User: My target is a ribosomal protein from bdelloid rotifers, possibly a single domain of it. What is the site like for my 66-residue minibinder?

Target: MSSTSKISREALHKSVDELLSYSHNKRKRNFIETIELQIILKNYNTLREKRFCGSIRLPYTIRPRHKICLYGDEEHCNEARTNNIPCMTTEDLKRLNKDKKKKRNLEHRYHTFLASETIIRLIPRLLGPGLGKAGKFPTLITHNETLAGKVQQIKSTLRVQLKKHANINVAIGHVNMTIEQVMINTNMSINFIIQLLRKKWANIEKIFIKSTMGKCHRLY

Starting binder: SEEEIEEIRRTLRRYRRLYEFFLEALREAEAIGDDDDEDLVMFIMWIEMVLEEIRDYYEETRRLLN

This is the structural model for those sequences.
Amino acid sequence: MSSTSKISREALHKSVDELLSYSHNKRKRNFIETIELQIILKNYNTLREKRFCGSIRLPYTIRPRHKICLYGDEEHCNEARTNNIPCMTTEDLKRLNKDKKKKRNLEHRYHTFLASETIIRLIPRLLGPGLGKAGKFPTLITHNETLAGKVQQIKSTLRVQLKKHANINVAIGHVNMTIEQVMINTNMSINFIIQLLRKKWANIEKIFIKSTMGKCHRLY
Amino acid sequence: SEEEIEEIRRTLRRYRRLYEFFLEALREAEAIGDDDDEDLVMFIMWIEMVLEEIRDYYEETRRLLN
Repeated sequence: MSSTSKISREALHKSVDELLSYSHNKRKRNFIETIELQIILKNYNTLREKRFCGSIRLPYTIRPRHKICLYGDEEHCNEARTNNIPCMTTEDLKRLNKDKKKKRNLEHRYHTFLASETIIRLIPRLLGPGLGKAGKFPTLITHNETLAGKVQQIKSTLRVQLKKHANINVAIGHVNMTIEQVMINTNMSINFIIQLLRKKWANIEKIFIKSTMGKCHRLY
Repeated sequence: SEEEIEEIRRTLRRYRRLYEFFLEALREAEAIGDDDDEDLVMFIMWIEMVLEEIRDYYEETRRLLN
């Protein structure tokens, strides 16, 4: 039985159609709503389960306005300026480490941080286990890829972190997507999350999908 | 070209050294052993992700030699 056989295509299509139709009736023209997947776990022993995270590249962009900041070596920072990507040097990072208020503000402003090979080596020493909100540790970028290419990859990459809490909330798309695009990202996301769980579908109690401003639609 | 091959080999050596650096960082963080420290837990999870990223870069680069 496939990982998504427990959710009918027709039910998913209907839920996504209703979700998108509701969002298109809104009059907010200056922002694009995110579509989120909520997964409620059961039979999940947080005391015995290993914490883990994983990522998967989805076929369609999750957030078109994904805010990225680079901790870069000189070459990457030059590339970032050409591409209008915010960047910080090693010296900027050292100053940031001494100013916890500025560090917290930076972490709230950006969705994802990148780090050059040489900068990422410094993170354990400068930021270590005493770093603030842990979900903002950077992703590695090397000179074997372009900065613009990495940014596009990140915009369609789903990251899942499974901590002590039994709920998973992840963004999987946005309201300017077609119904089919949302369905594909949703199915791939659910399959990926199921495969991360020890007991697969036996760990799933409920699945919901919603837009930022909309109501939850139950998928499972 | 032989210049390109040697550059690829230098890159692979660089990635191996980076991997070893983060593997040691992982061992040190795990040795602290405080499962209730959420900052430490997230730090360990991050190091594990970086190790996977380095492995992926290494394998992609190694294939250029085939």

Reply: The binder's two helices cover a largely nonpolar target patch around Ile120, Pro124, Phe137 and Leu140, bordered by charged residues such as Glu117, Arg121 and Lys163. All structures and outcomes here are computed, and none has been measured.

User: The first candidate has threonine in place of Phe21 and aspartate in place of Thr61. What happens?

Reply: Predicted binding is weaker. Thr21 still touches target Arg121, and Asp61 keeps the hydrogen bond to target Asn144, so the contacts leave the decline unexplained.

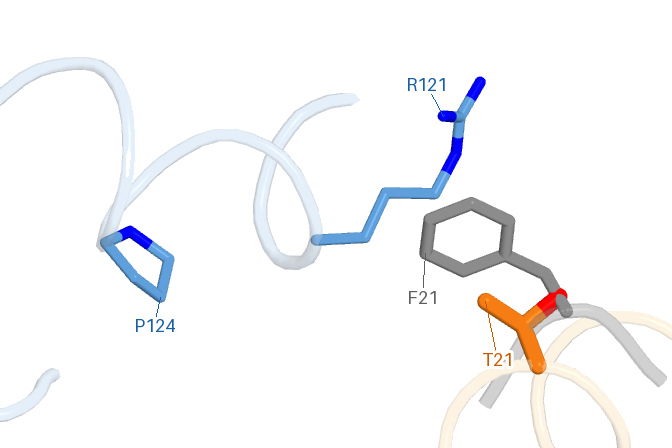
Threonine (orange) in place of Phe21 (gray), with target Arg121 and Pro124 (blue). In every panel, a dashed line is a polar contact in that particular model; the description keeps to bonds found in a majority of the models.

User: What about serine in place of Leu18 and alanine in place of Glu53?

Reply: Predicted affinity is lower. Ser18 hydrogen-bonds to target Arg121 but no longer reaches target Leu140, whose backbone also loses its bond to position 53. Binder Tyr15 loses hydrogen bonds too. Either shortened side chain could be responsible.

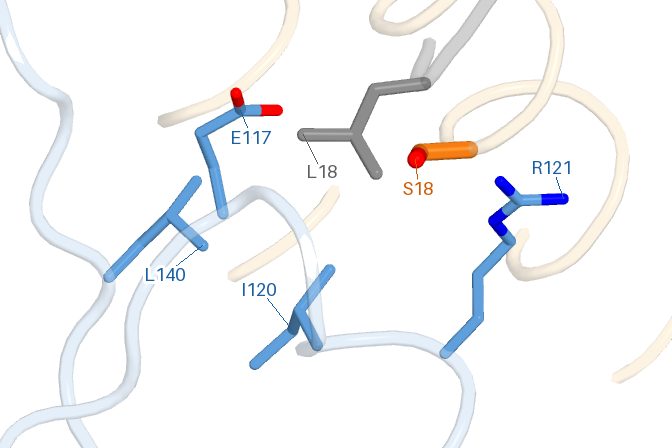
Serine in place of Leu18, with target Glu117, Ile120, Arg121 and Leu140.

User: And methionine in place of Leu18, with leucine in place of Tyr57?

Reply: The pair is predicted to destabilize the complex. Tyr57 hydrogen-bonds to target Glu145, Lys150 and the Leu140 backbone, whereas leucine, lacking a hydroxyl, only rests against target Thr142. Met18 merely grazes the surface, so both substitutions may contribute.

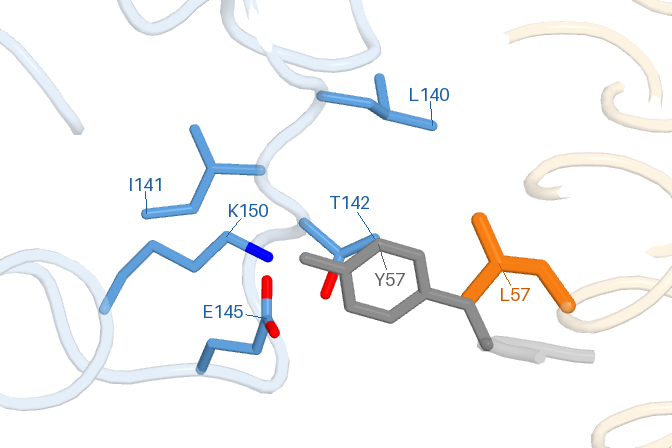
Leucine in place of Tyr57, with target Leu140, Thr142, Glu145 and Lys150.

User: Methionine in place of Phe43 and tyrosine in place of Ile44?

Reply: Predicted affinity is about the same, so the starting design remains the incumbent. Met43 keeps target Phe137 but gives up Pro124, Gly128 and Pro129, while position 44 has little contact either way. New packing between binder Leu18 and target Ile120 may compensate.

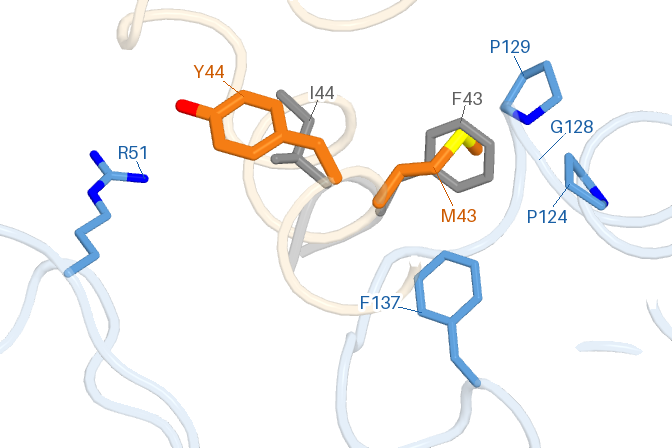
Methionine in place of Phe43 and tyrosine in place of Ile44, with target Arg51, Pro124 and Phe137.

User: How about asparagine in place of Leu18 and valine in place of Ile54?

Reply: This candidate has weaker predicted binding. Asn18 exchanges leucine's packing against target Arg121 and Leu140 for hydrogen bonds to Glu117 and Arg121, while position 54 stays marginal. Polar bonds, which compete with water, may be poor payment for nonpolar contact here.

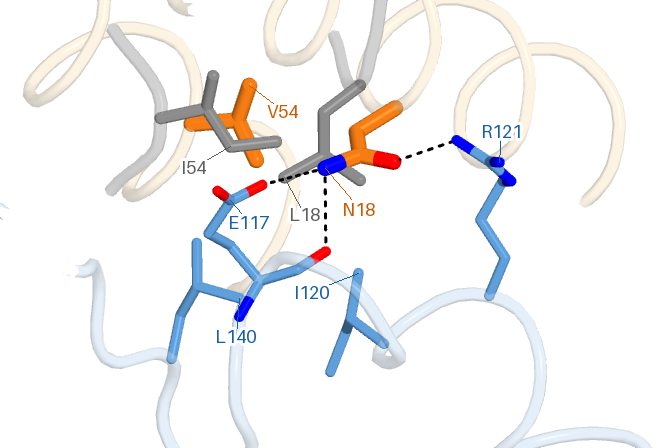
Asparagine in place of Leu18 and valine in place of Ile54, with target Glu117, Arg121 and Leu140.

User: Tyrosine in place of Asp39 and aspartate in place of Met42?

Reply: Predicted binding is stronger, and this candidate becomes the incumbent. Where Asp39 only skims the target, Tyr39 lies against its Gly128, Pro129 and Phe137. Asp42 trades methionine's contact with target Ala134 for a salt bridge to Lys163. The broad ring and the paired charges could both help.

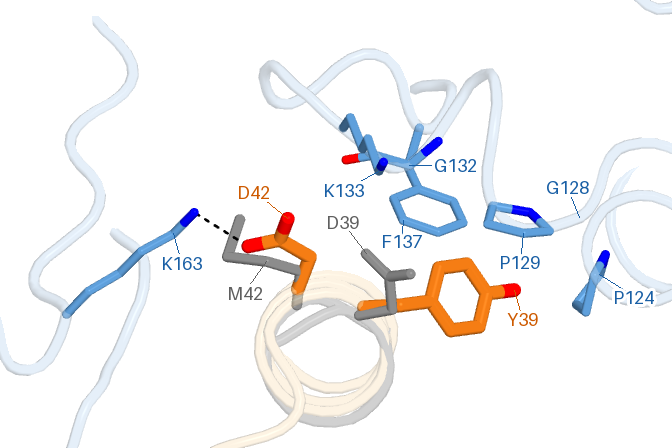
Tyrosine in place of Asp39 and aspartate in place of Met42, with target Gly128, Pro129, Phe137 and Lys163.

User: From there, valine in place of Met45 and phenylalanine in place of Trp46?

Reply: Predicted affinity is lower. The shorter Val45 loses target Arg51, Phe52 and Lys163. Phe46 loses target Ile123 and, without tryptophan's ring NH, the hydrogen bond to the Pro138 backbone. Both probably fit their sites less completely.

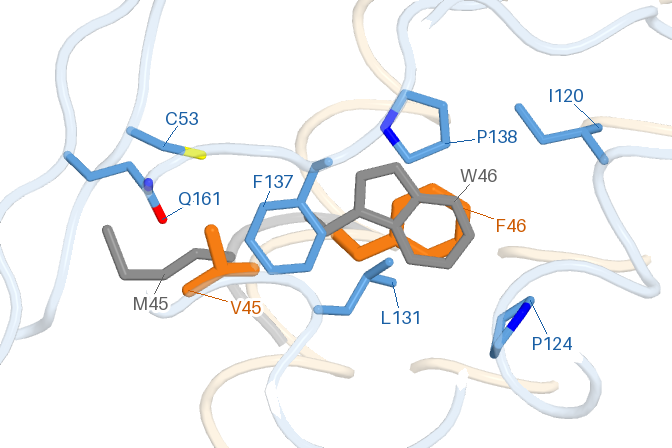
Valine in place of Met45 and phenylalanine in place of Trp46, with target Cys53, Ile120, Pro138 and Gln161.

User: What of phenylalanine in place of Leu18 and valine in place of Tyr57?

Reply: Predicted binding is far weaker. Phe18 retains leucine's partners and adds target Glu117, but Val57 touches only target Thr142 and forms none of tyrosine's hydrogen bonds. That suggests position 57, although its effect is not isolated.

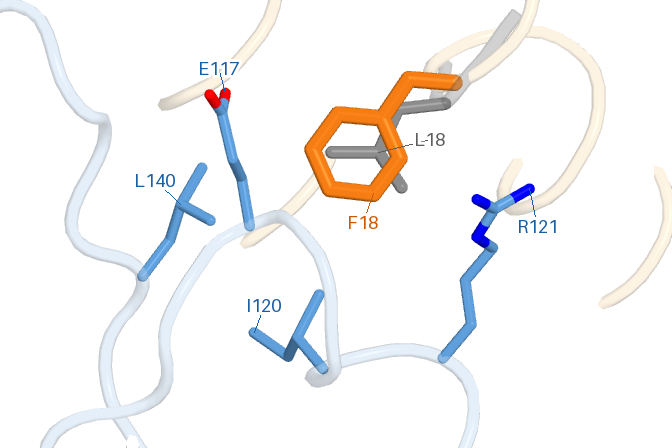
Phenylalanine in place of Leu18, with target Glu117, Ile120, Arg121 and Leu140.

User: Tryptophan in place of Met45 and methionine in place of Glu53?

Reply: Together they are predicted to destabilize the complex. Despite its bulk, Trp45 gains no partner and loses target Lys163. Met53 lies against target Thr139 and Leu140 without glutamate's bond to the Leu140 backbone. Either loss may matter.

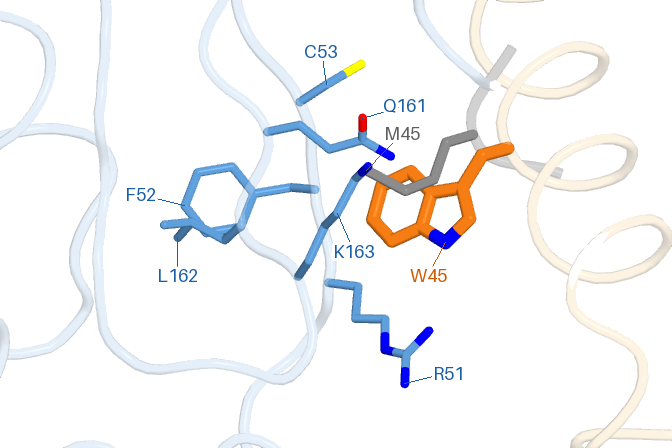
Tryptophan in place of Met45, with target Arg51, Phe52, Cys53, Gln161 and Lys163.

User: And tyrosine in place of Asp42, with histidine in place of Tyr57?

Reply: The result is lower predicted affinity. The salt bridge to target Lys163 gives way to a hydrogen bond and packing. His57 touches target Thr142 and Glu145 but seems too short to reproduce tyrosine's hydrogen bonds.

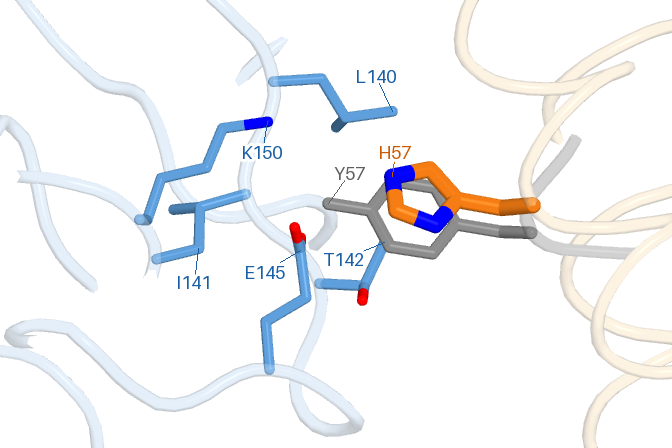
Histidine in place of Tyr57, with target Leu140, Thr142, Glu145 and Lys150.

User: Valine in place of Ala25 and tyrosine in place of Phe43?

Reply: These substitutions are predicted to stabilize the complex, and both join the incumbent. Val25 reaches target Pro124, where alanine has no lasting contact. Tyr43 keeps target Pro124 and Phe137 and adds Gly128 and Pro129, while binder Tyr39 gains target Leu127 and Lys133. Fuller coverage of this stretch plausibly outweighs some packing lost by binder Leu18.

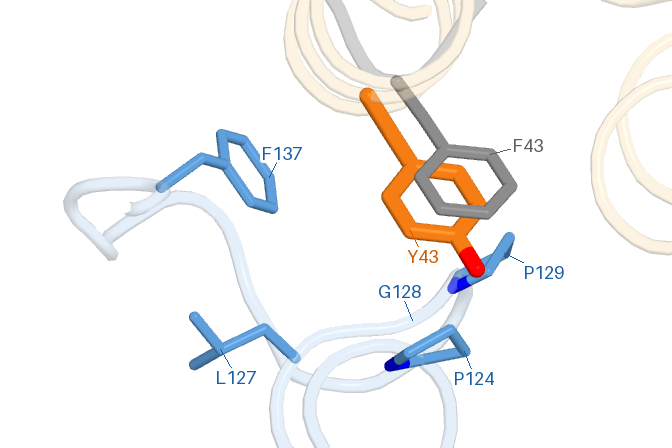
Tyrosine in place of Phe43, with target Pro124, Gly128, Pro129 and Phe137.

User: How about glutamine in place of both Asp35 and Met45?

Reply: Predicted binding is essentially unchanged, and the incumbent stays. Position 35, in the binder's loop, remains peripheral. Gln45 sheds most of methionine's packing but hydrogen-bonds to target Gln161, perhaps an even trade.

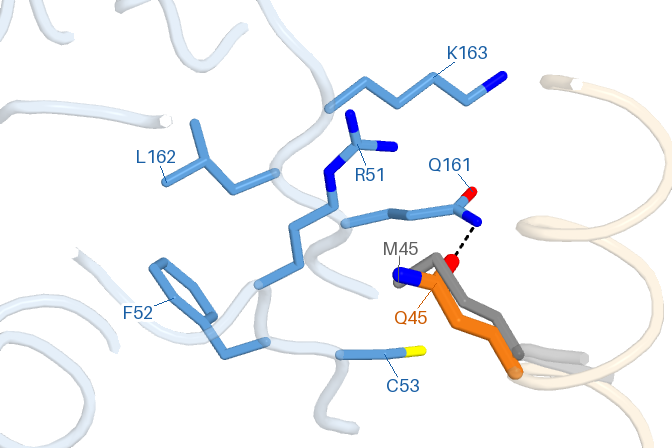
Glutamine in place of Met45, with target Arg51, Phe52, Cys53 and Gln161.

User: Aspartate in place of Leu18 and valine in place of Tyr39?

Reply: Predicted affinity is much lower, even though Asp18 forms a salt bridge with target Arg121. Val39 touches only target Pro129 and Lys133, losing tyrosine's broad packing and its bond to the Leu127 backbone. That loss, a charge beside the nonpolar patch, or both could be costly.

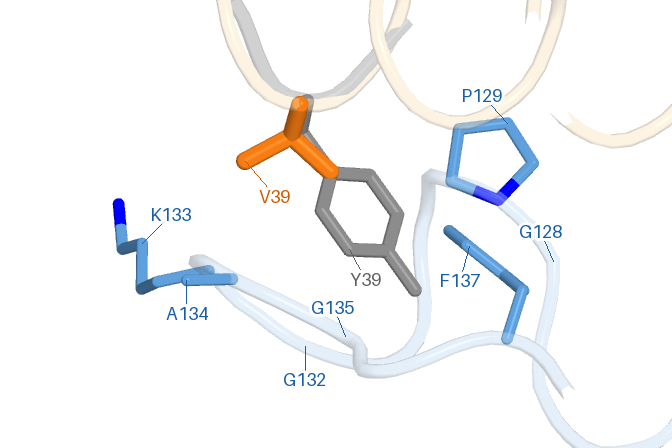
Valine in place of Tyr39, with target Pro129, Lys133, Ala134 and Phe137.

User: Tyrosine in place of Arg14 and phenylalanine in place of Tyr39?

Reply: This is predicted to destabilize the complex greatly. Tyr14 bonds to the backbone of target Glu117 but forfeits arginine's salt bridge to it. Phe39 lacks the hydroxyl that bonds to target Leu127 and retains only Lys133. The hydroxyl may hold the ring in position, though the lost salt bridge could matter as much.

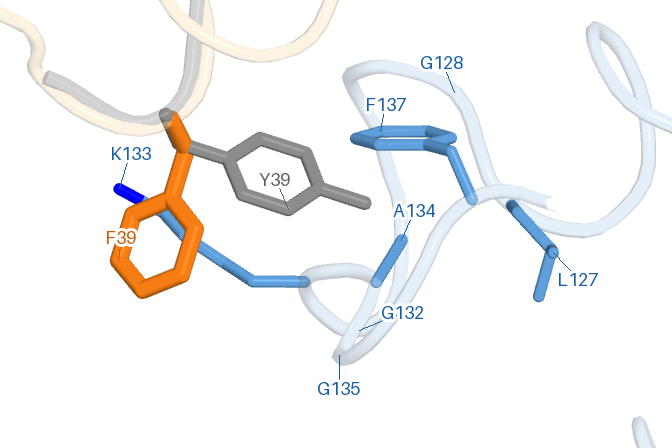
Phenylalanine in place of Tyr39, with target Leu127, Gly132, Lys133 and Phe137.

User: What about tyrosine in place of Phe21 and phenylalanine in place of Met49?

Reply: Predicted affinity holds roughly level, so neither is kept. Tyr21 adds a hydrogen bond to the backbone of target Arg121, and Phe49 adds target Gly54 and Gln161 to methionine's Cys53 and Arg159. Why these extra contacts bring no gain is unclear.

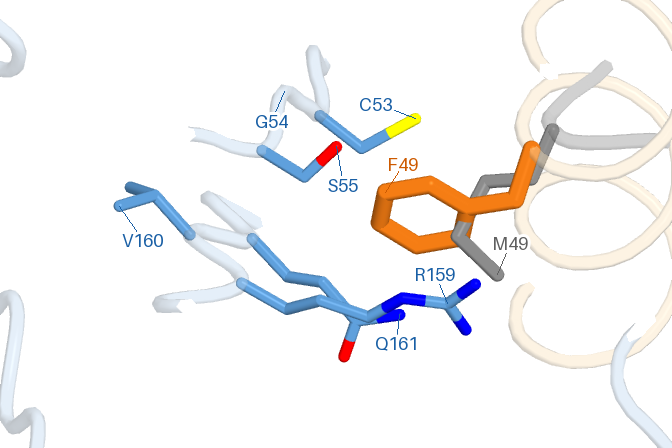
Phenylalanine in place of Met49, with target Cys53, Gly54, Arg159 and Gln161.

User: Which design is best overall?

Reply: The incumbent carrying Val25, Tyr39, Asp42 and Tyr43, whose predicted binding is far stronger than the starting design's. Its interface is modelled with confidence.

Final binder: SEEEIEEIRRTLRRYRRLYEFFLEVLREAEAIGDDDDEYLVDYIMWIEMVLEEIRDYYEETRRLLN

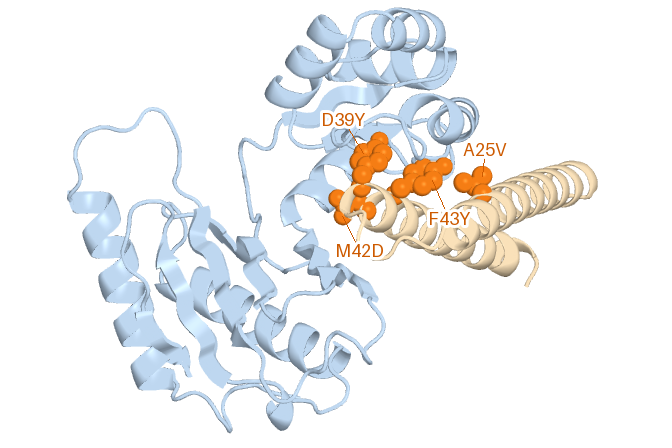
The final complex, with the target pale blue, the binder pale orange and the substituted side chains as orange spheres.

User: So what does this target want from a binder?

Reply: The predictions favor tyrosines at binder positions 39 and 43 and a compact nonpolar residue at 25, covering the target between Pro124 and Phe137. They also favor side chains that combine packing with hydrogen bonding: Trp46 at target Pro138, and Tyr57 near target Leu140 and Glu145. Around these, the preferred design pairs Arg14 with target Glu117, Asp42 with target Lys163, and Glu53 with the backbone of target Leu140.

Avoid shrinking Tyr39, Trp46 or Tyr57, and be wary of replacing Leu18, since every candidate that does so has lower predicted affinity. Binder positions 35, 44 and 49 look more tolerant. Because the substitutions all come in pairs, each single-position preference remains an inference.